# Side-chain changes in a minibinder against a molybdenum cofactor biosynthesis protein

The target is a molybdenum cofactor biosynthesis protein from Alphaproteobacteria.

Target sequence: MSYTFEDFEDGDTIKKALAKARITNTRHLLEKCATPKGRSEIAKVTGLDVETLLKLVRGADLLRVKHVGPESMRLLQAAGVETVKALQKQDPAVLTTKLASTNGNHKRQIVERLPNQKAVTAWIEGARSMPIVVFC

Starting binder: SSEENKRDPKGSMKIVESALKRLKKKDGKYAPLLRRLLRIKRAIESAPELSDKDMAALVKVILEVDDIEQ

Predicted starting complex, target first:
């Protein structure tokens, strides 16, 4: 499933910049920005720096995990789980607790409903079963 | 870094082999997609690293495989 960028941090700014490169969803972003050279080329067109593009692409990669939506992606990133590879390595019980702590301690609540351990387990198993497409 | 996929032939081959395994479970229903992936596998086998064109093609094939798997 692909997503538009309005639910990303600074989504309006990001959407406008990426539109200059005809990138309107996370599938387009992954196709064009998965590699360092792709990110360098898109940076020139959009005015975004490569570090910003890498963060966006890592988020788009997380969104490939079944049942992980934009709010869950932001929660994972806030908890320090910024990549699919990092998600693969998590312990479900430990991550579930960390997500609750992260959501409760954040200046602004990230998600309205926390994932339970069953949902987090499914995320981790899904991440382990899929190839990662973001390249250094 | 160990956090990201590498462009080298070994890392790219792991990605390709994982996708091949997933497609083979579909009993050949997606033969055109399988052929595109096998072309990329051959490219990896014939060069020290994938070209930018072949890397883009690999990413695109993987995203199409994602759409098939529920």
């Amino acid at each position: 499933m692909s997503y538009t960028f309005e639910d990303f941090e600074d989504g309006d700014t990001i959407k406008k910049a990426l539109a200059k490169a005809r990138i309107t969803n996370t599938r387009h972003l992954l196709e064009k920005c998965a590699t360092p050279k792709g990110r360098s080329e898109i940076a020139k067109v959009t005015g975004l720096d490569v570090e910003t593009l890498l963060k966006l692409v890592r988020g788009a990669d997380l969104l490939r995990v079944k049942h992980v939506g934009p709010e869950s992606m932001r929660l994972l990133q806030a908890a320090g789980v910024e990549t699919v590879k990092a998600l693969q390595k998590q312990d479900p019980a430990v991550l579930t607790t960390k997500l609750a702590s992260t959501n409760g301690n954040h200046k602004r609540q990230i998600v309205e409903r926390l994932p339970n351990q069953k949902a987090v387990t499914a995320w981790i198993e899904g991440a382990r079963s899929m190839p990662i497409v973001v390249f250094c | 870094s160990s956090e990201e996929n590498k462009r080298d032939p070994k890392g790219s081959m792991k990605i390709v082999e994982s996708a091949l395994k997933r497609l083979k479970k579909k009993d050949g229903k997606y033969a055109p997609l399988l052929r595109r992936l096998l072309r990329i596998k051959r490219a990896i086998e014939s060069a020290p690293e994938l070209s930018d064109k072949d890397m883009a093609a690999l990413v695109k094939v993987i995203l199409e495989v994602d759409d098939i798997e529920q």

All structures and binding effects are computed, and none has been tested experimentally.

## Helices 1 and 3

Glu4Pro/Glu64Leu/Asp66Leu replaces three acidic binder residues. Glu4 pairs with target Arg58 and lies against Cys136, Glu64 grazes target Arg27, and Asp66 pairs with target Arg64. With these changes, predicted binding goes down. The variant cannot be placed reliably; lost charge pairs or proline's disruption of helix 1 may contribute.

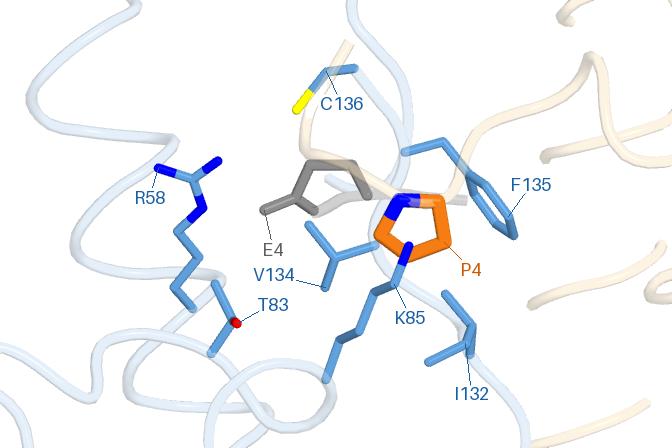
Glu4Pro near target Arg58 and Cys136, with the old side chain gray, the new one orange and target residues blue. Each close-up shows one of several predicted models, with close polar atoms joined by dashes; the discussion ignores those that don't recur across predictions.

In Glu3Tyr/Ile15Leu/Val59Trp, binder Glu3 skims the target around Lys85, Ile15 contacts target Phe135, and Val59 nestles against target Ala34, Val133 and Phe135. The variant is predicted to bind far more loosely than the parent, the best design so far. No dependable pose emerges, possibly because tryptophan overfills valine's site.

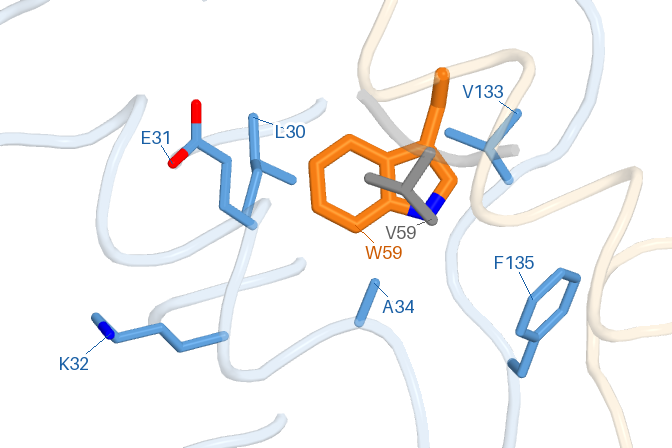
Val59Trp beside target Ala34, Val133 and Phe135.

Glu3Lys/Asn5Asp/Gln70Asn alters the binder's peripheral Glu3 and Gln70, along with Asn5, which hydrogen-bonds to the target's C-terminal backbone and contacts Ile132 and Phe135. The predicted outcome is a wash. Asp5 retains only a contact with target Cys136, suggesting that those hydrogen bonds are dispensable.

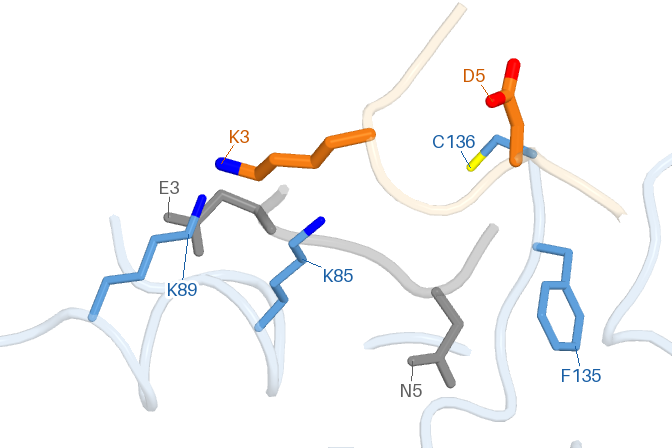
Asn5Asp and Glu3Lys near target Lys85 and Cys136, with the parent superimposed on the new pose.

Glu3Ile/Asn5Tyr/Ile62Met revisits binder positions 3 and 5 and changes Ile62, which rests on target Pro131 and Val133. Computed binding holds steady. Ile3 makes a backbone hydrogen bond to target Lys85, Tyr5 still contacts target Ile132 and Phe135, and Met62 keeps Pro131 but loses Val133. Small gains and losses may cancel.

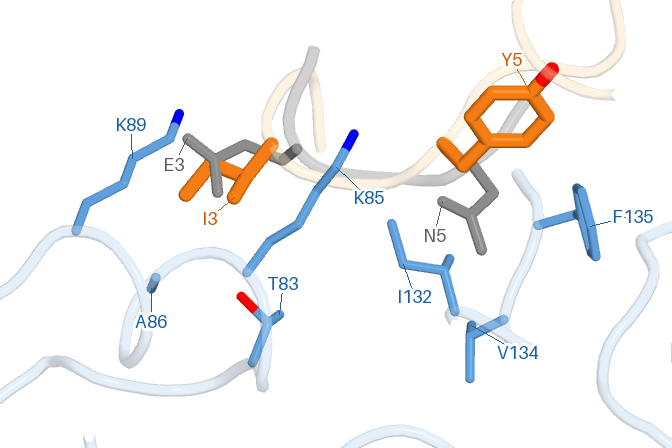
Asn5Tyr and Glu3Ile near target Lys85, Ile132 and Phe135.

Glu3Asp/Glu4Arg/Leu58Ala shortens binder Glu3, reverses the charge facing target Arg58, and trims binder Leu58, which only brushes target Phe135. This is predicted to harm binding, and the pose is uncertain. Repulsion between arginines or a cavity within the binder could be responsible.

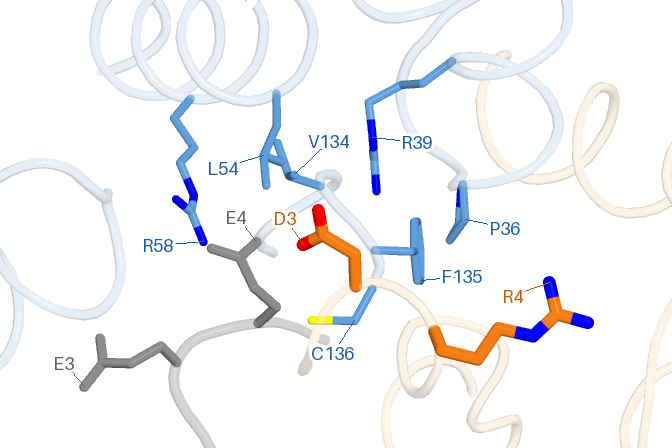
Glu4Arg and Glu3Asp near target Arg58, with the variant superimposed on the parent's pose.

Glu4Asp/Asn5Thr/Ile62Met shortens the partner of target Arg58 and again replaces binder Asn5 and Ile62, which contact the target's tail. Against the parent, it ties on predicted affinity. Asp4 loses the salt bridge, Thr5 makes no lasting contact, and Met62 stays on target Pro131. The original contacts at positions 4 and 5 therefore seem to contribute little.

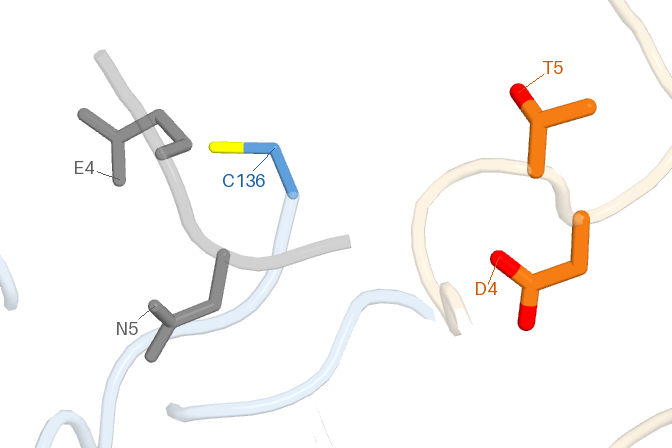
Glu4Asp and Asn5Thr near target Cys136, with the parent superimposed on the new pose.

## Contacts along helix 3

Asn5Gln/Lys6Arg/Leu63Phe changes binder Asn5 and Lys6, both near target Phe135, and Leu63, which sits against target Arg27, Leu30 and Arg64. Predicted binding falls sharply, with no reliable pose. Because position 5 accepts varied side chains, the ring at 63 is a likelier cause, though Arg6 is not excluded.

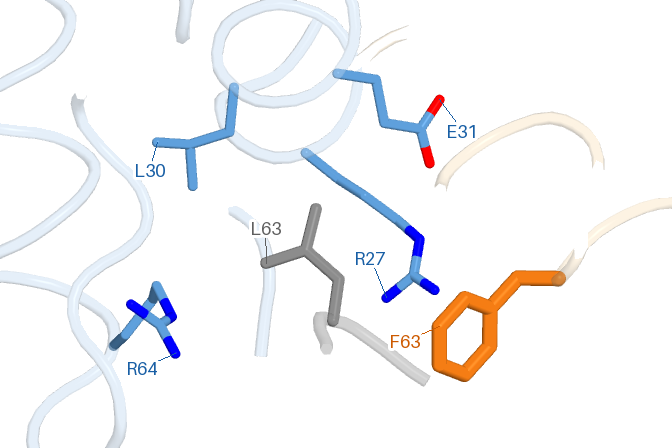
Leu63Phe among target Arg27, Leu30 and Arg64, with the variant superimposed on the parent's pose.

In Ser2Asp/Met55His/Leu58Met, binder Ser2 has a backbone hydrogen bond to target Lys85, Met55 lies across target Thr35 and Phe135, and Leu58 just reaches Phe135. The variant is expected to bind more loosely. Its placement is unresolved, but polar, rigid histidine may cover this patch less well than flexible methionine.

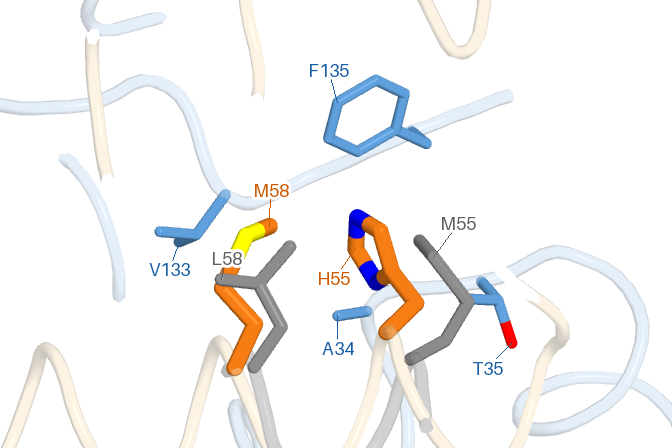
Met55His and Leu58Met near target Thr35 and Phe135.

Arg22Thr/Val59Tyr replaces binder Arg22, which contacts target Pro131, and Val59, seated against target Ala34, Val133 and Phe135. The computed outcome is a large loss, without a trustworthy pose. The Arg22 contact also disappears in the neutral variants above, so crowding by tyrosine is more plausible.

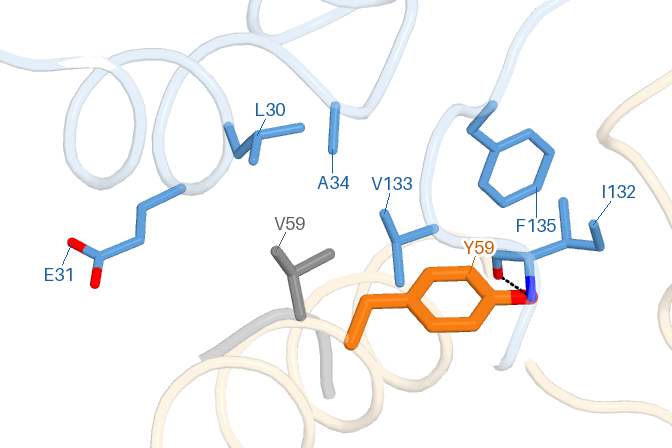
Val59Tyr beside target Ala34, Val133 and Phe135.

Asp66Ala/Gln70Asp removes the binder's partner for target Arg64 and changes Gln70, which grazes target Lys66. Predicted binding is about unchanged. Neither new residue maintains a contact, so the Arg64 salt bridge appears expendable, as exposed charge pairs often are.

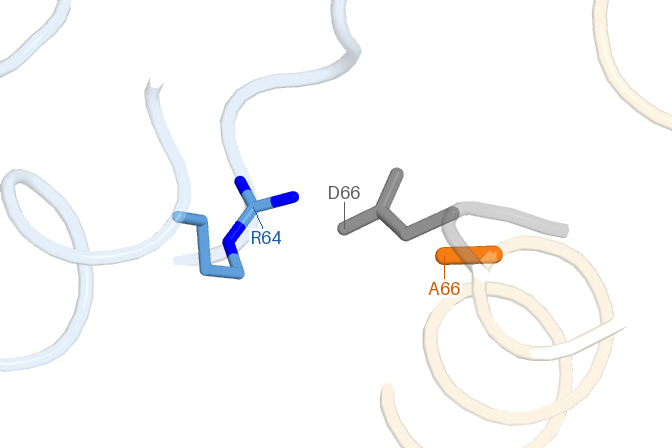
Asp66Ala beside target Arg64.

Ile62Met/Leu63Phe changes neighboring binder residues, the first on target Pro131 and Val133, the second on target Arg27, Leu30 and Arg64. The pair is predicted to be harmful and yields no credible pose. Met62 is tolerated in earlier variants, which points to Phe63.

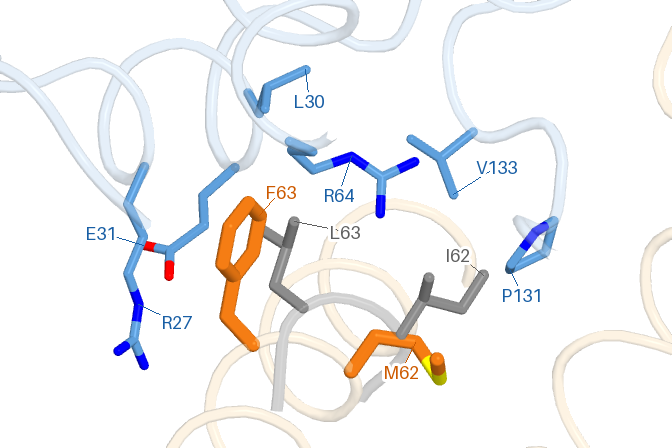
Leu63Phe and Ile62Met near target Arg27, Leu30, Pro131 and Val133.

## The interface margins and helix 2

Glu3Gln/Pro32Ala neutralizes binder Glu3, loosely associated with the target around Lys85, and replaces Pro32 in helix 2, which makes no persistent target contact. The variant wins on predicted affinity by a wide margin and becomes the parent.

Neither new residue steadily touches the target, but the pose shifts. Binder Asp8 now pairs with target Lys85 and contacts Phe135, and binder Ser12 meets target Pro131. Binder Ile15, Arg22 and Asp52 lose their respective contacts with target Phe135, Pro131 and Lys37. The effect seems indirect: alanine may regularize helix 2, although the changes are not tested separately.

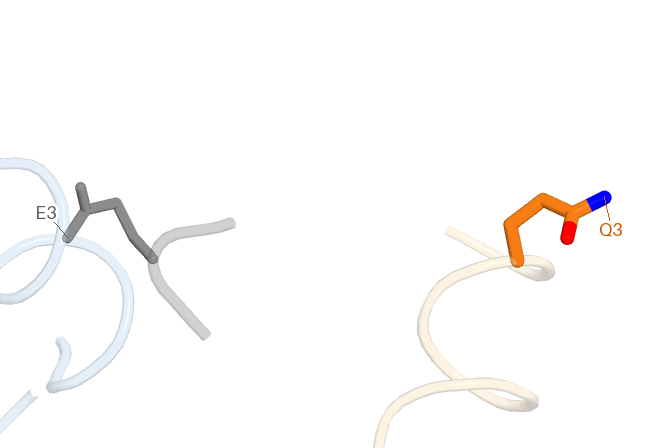
Glu3Gln, with the parent superimposed on the new pose and no target residue close enough to draw.

Asn5Asp/Pro9Ala/Ala56Leu acts on this new parent, where binder Asn5 has no stable contact, Pro9 rests on target Phe135, and Ala56 scarcely reaches target Thr35. Predicted binding rises greatly, and all three changes are carried forward. Asp5 now contacts Phe135, Ala9 only brushes it, and Leu56 lies against Thr35. Leucine may bury more surface and alanine may steady helix 1, but neither effect is isolated.

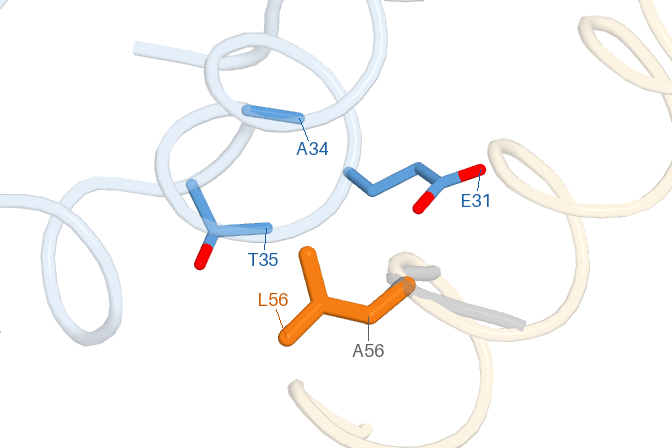
Ala56Leu beside target Glu31, Ala34 and Thr35.

## The hydrophobic center and its polar rim

Asp8Ser/Leu63Arg replaces binder Asp8, which pairs with target Lys85 and contacts Ile132, and Leu63, which lies between target Arg27, Leu30 and Arg64. The variant is predicted to bind far more loosely and has no dependable pose. It removes a charge pair and puts a positive charge near two arginines, either of which could be costly.

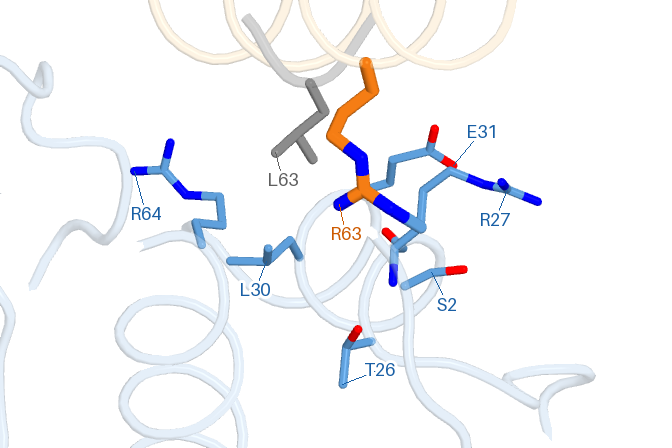
Leu63Arg among target Arg27, Leu30 and Arg64.

Val59His/Asp67Tyr changes the binder valine on target Ala34, Val133 and Phe135, and the aspartate paired with target Arg27. The predicted outcome is a heavy loss, with the pose undetermined. Histidine probably fits the small nonpolar site poorly, and tyrosine cannot preserve the salt bridge.

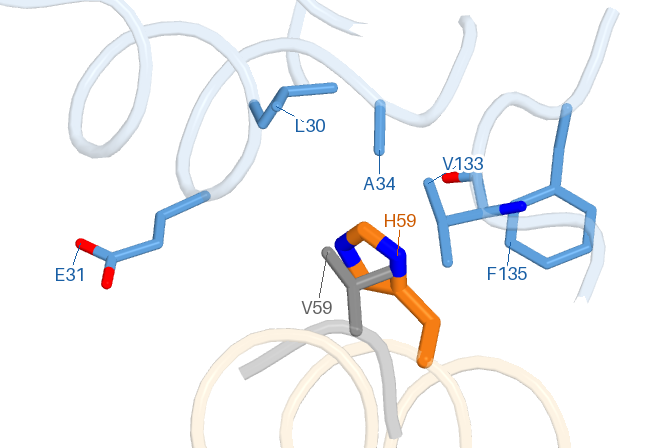
Val59His beside target Ala34, Val133 and Phe135.

Asp52Asn/Leu63Met alters binder Asp52, which hydrogen-bonds to target Thr35 and lies against Lys37, and Leu63 at the target's Leu30 patch. Computed binding deteriorates. Asn52 keeps the hydrogen bond, and Met63 retains leucine's contacts while adding target Glu31 and Val133. The contacts do not explain the loss, though the missing charge near Lys37 or methionine's flexibility might.

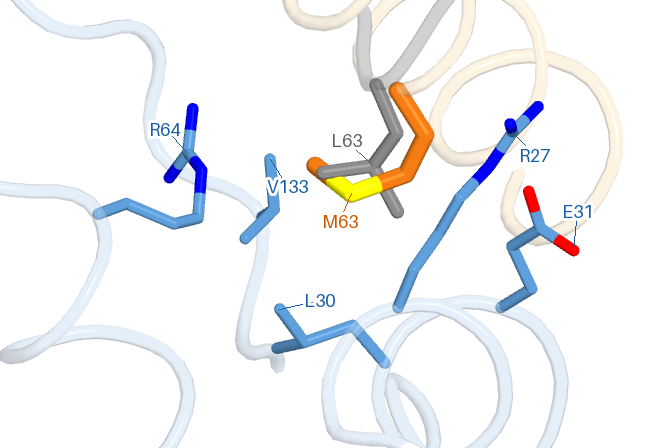
Leu63Met among target Arg27, Leu30, Glu31, Arg64 and Val133.

Asp8Ser/Val59Ile/Asp67Val removes the binder's partners for target Lys85 and Arg27 and slightly enlarges the residue facing target Val133. The combination is predicted to be very harmful and cannot be placed with confidence. The lost salt bridges could account for this without any crowding by isoleucine.

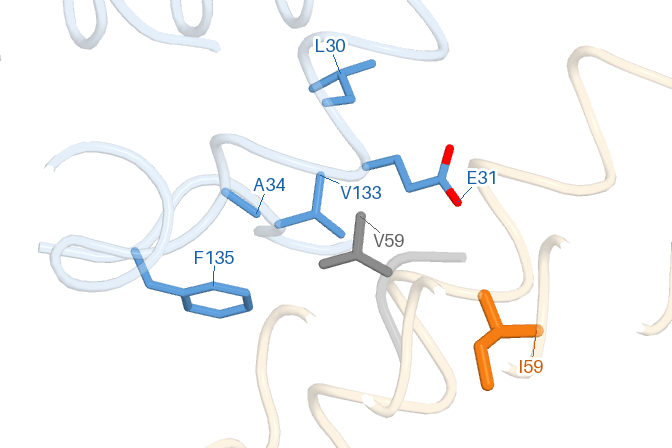
Val59Ile beside target Ala34, Val133 and Phe135.

Met55Tyr/Leu63Phe/Gln70Asn changes binder Met55 on target Thr35 and Phe135, Leu63 by target Leu30, and Gln70, now hydrogen-bonded to the backbone of target Met1. Against the parent, it loses heavily on predicted affinity. Both rings keep the old contacts; Tyr55 adds a hydrogen bond to the backbone of target Val133, and Phe63 reaches target Glu31. However, the pose shifts, Asn70 disengages, and binder Glu4 and Asp8 lose their salt bridges to target Lys85. The larger side chains may push the binder out of register.

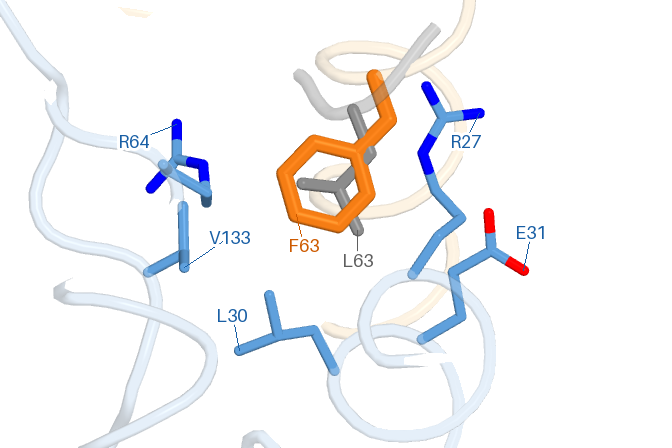
Leu63Phe among target Arg27, Leu30, Glu31 and Arg64.

Asp52Gln/Val59Leu/Gln70Tyr replaces the binder's hydrogen-bond partners for target Thr35 and Met1, and the valine against target Ala34, Val133 and Phe135. Predicted binding drops steeply, leaving no reliable pose. Even leucine may be too large here, although the other changes could contribute.

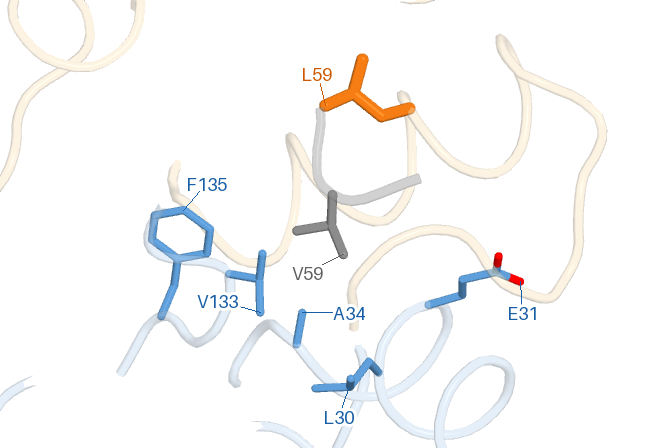
Val59Leu beside target Ala34, Val133 and Phe135, with the variant superimposed on the parent's pose.

## The complete interface

The best design carries Glu3Gln/Asn5Asp/Pro9Ala/Pro32Ala/Ala56Leu. It has a confidently modeled interface and is predicted to bind far better than the starting binder.

Final binder: SSQEDKRDAKGSMKIVESALKRLKKKDGKYAALLRRLLRIKRAIESAPELSDKDMLALVKVILEVDDIEQ

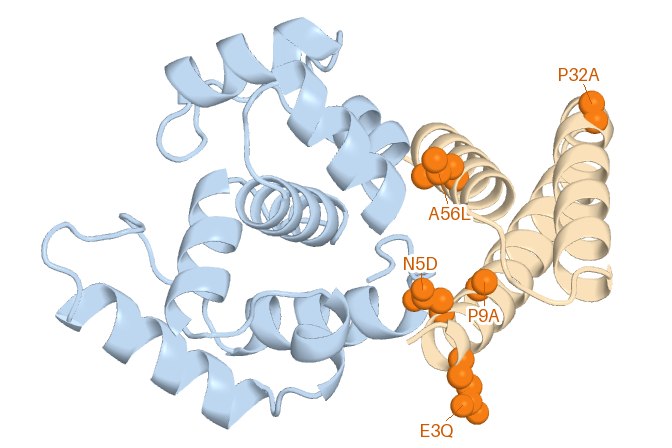
The final complex, with the target pale blue, the binder pale orange and side chains that differ from the start shown as orange spheres.

The predictions favor a closely fitted, nonpolar face on binder helix 3. Val59 meets target Ala34, Val133 and Phe135, and Leu63 meets target Leu30 between Arg27 and Arg64. Binder Met55 and Leu56 cover target Thr35, while Ile62, for which methionine appears acceptable, rests on target Pro131 and Val133. From helix 1, Asp5, Ser12 and Ile15 contact the target's tail.

Around this center, the predictions favor acidic binder residues: Glu4 and Asp8 toward target Lys85, Asp67 toward Arg27, and Asp52 by Thr35 and Lys37. Binder Asp66 seems less important, and position 5 is permissive in the starting pose. Alanine in place of the helical prolines at 9 and 32 accompanies the predicted gains.

The changes to avoid are larger side chains at binder position 59, replacements for Leu63, rings at 55, and removal of Asp8 or Asp67. Every variant containing one is predicted to bind worse, even where it adds contacts, although each also carries other changes that may share the responsibility.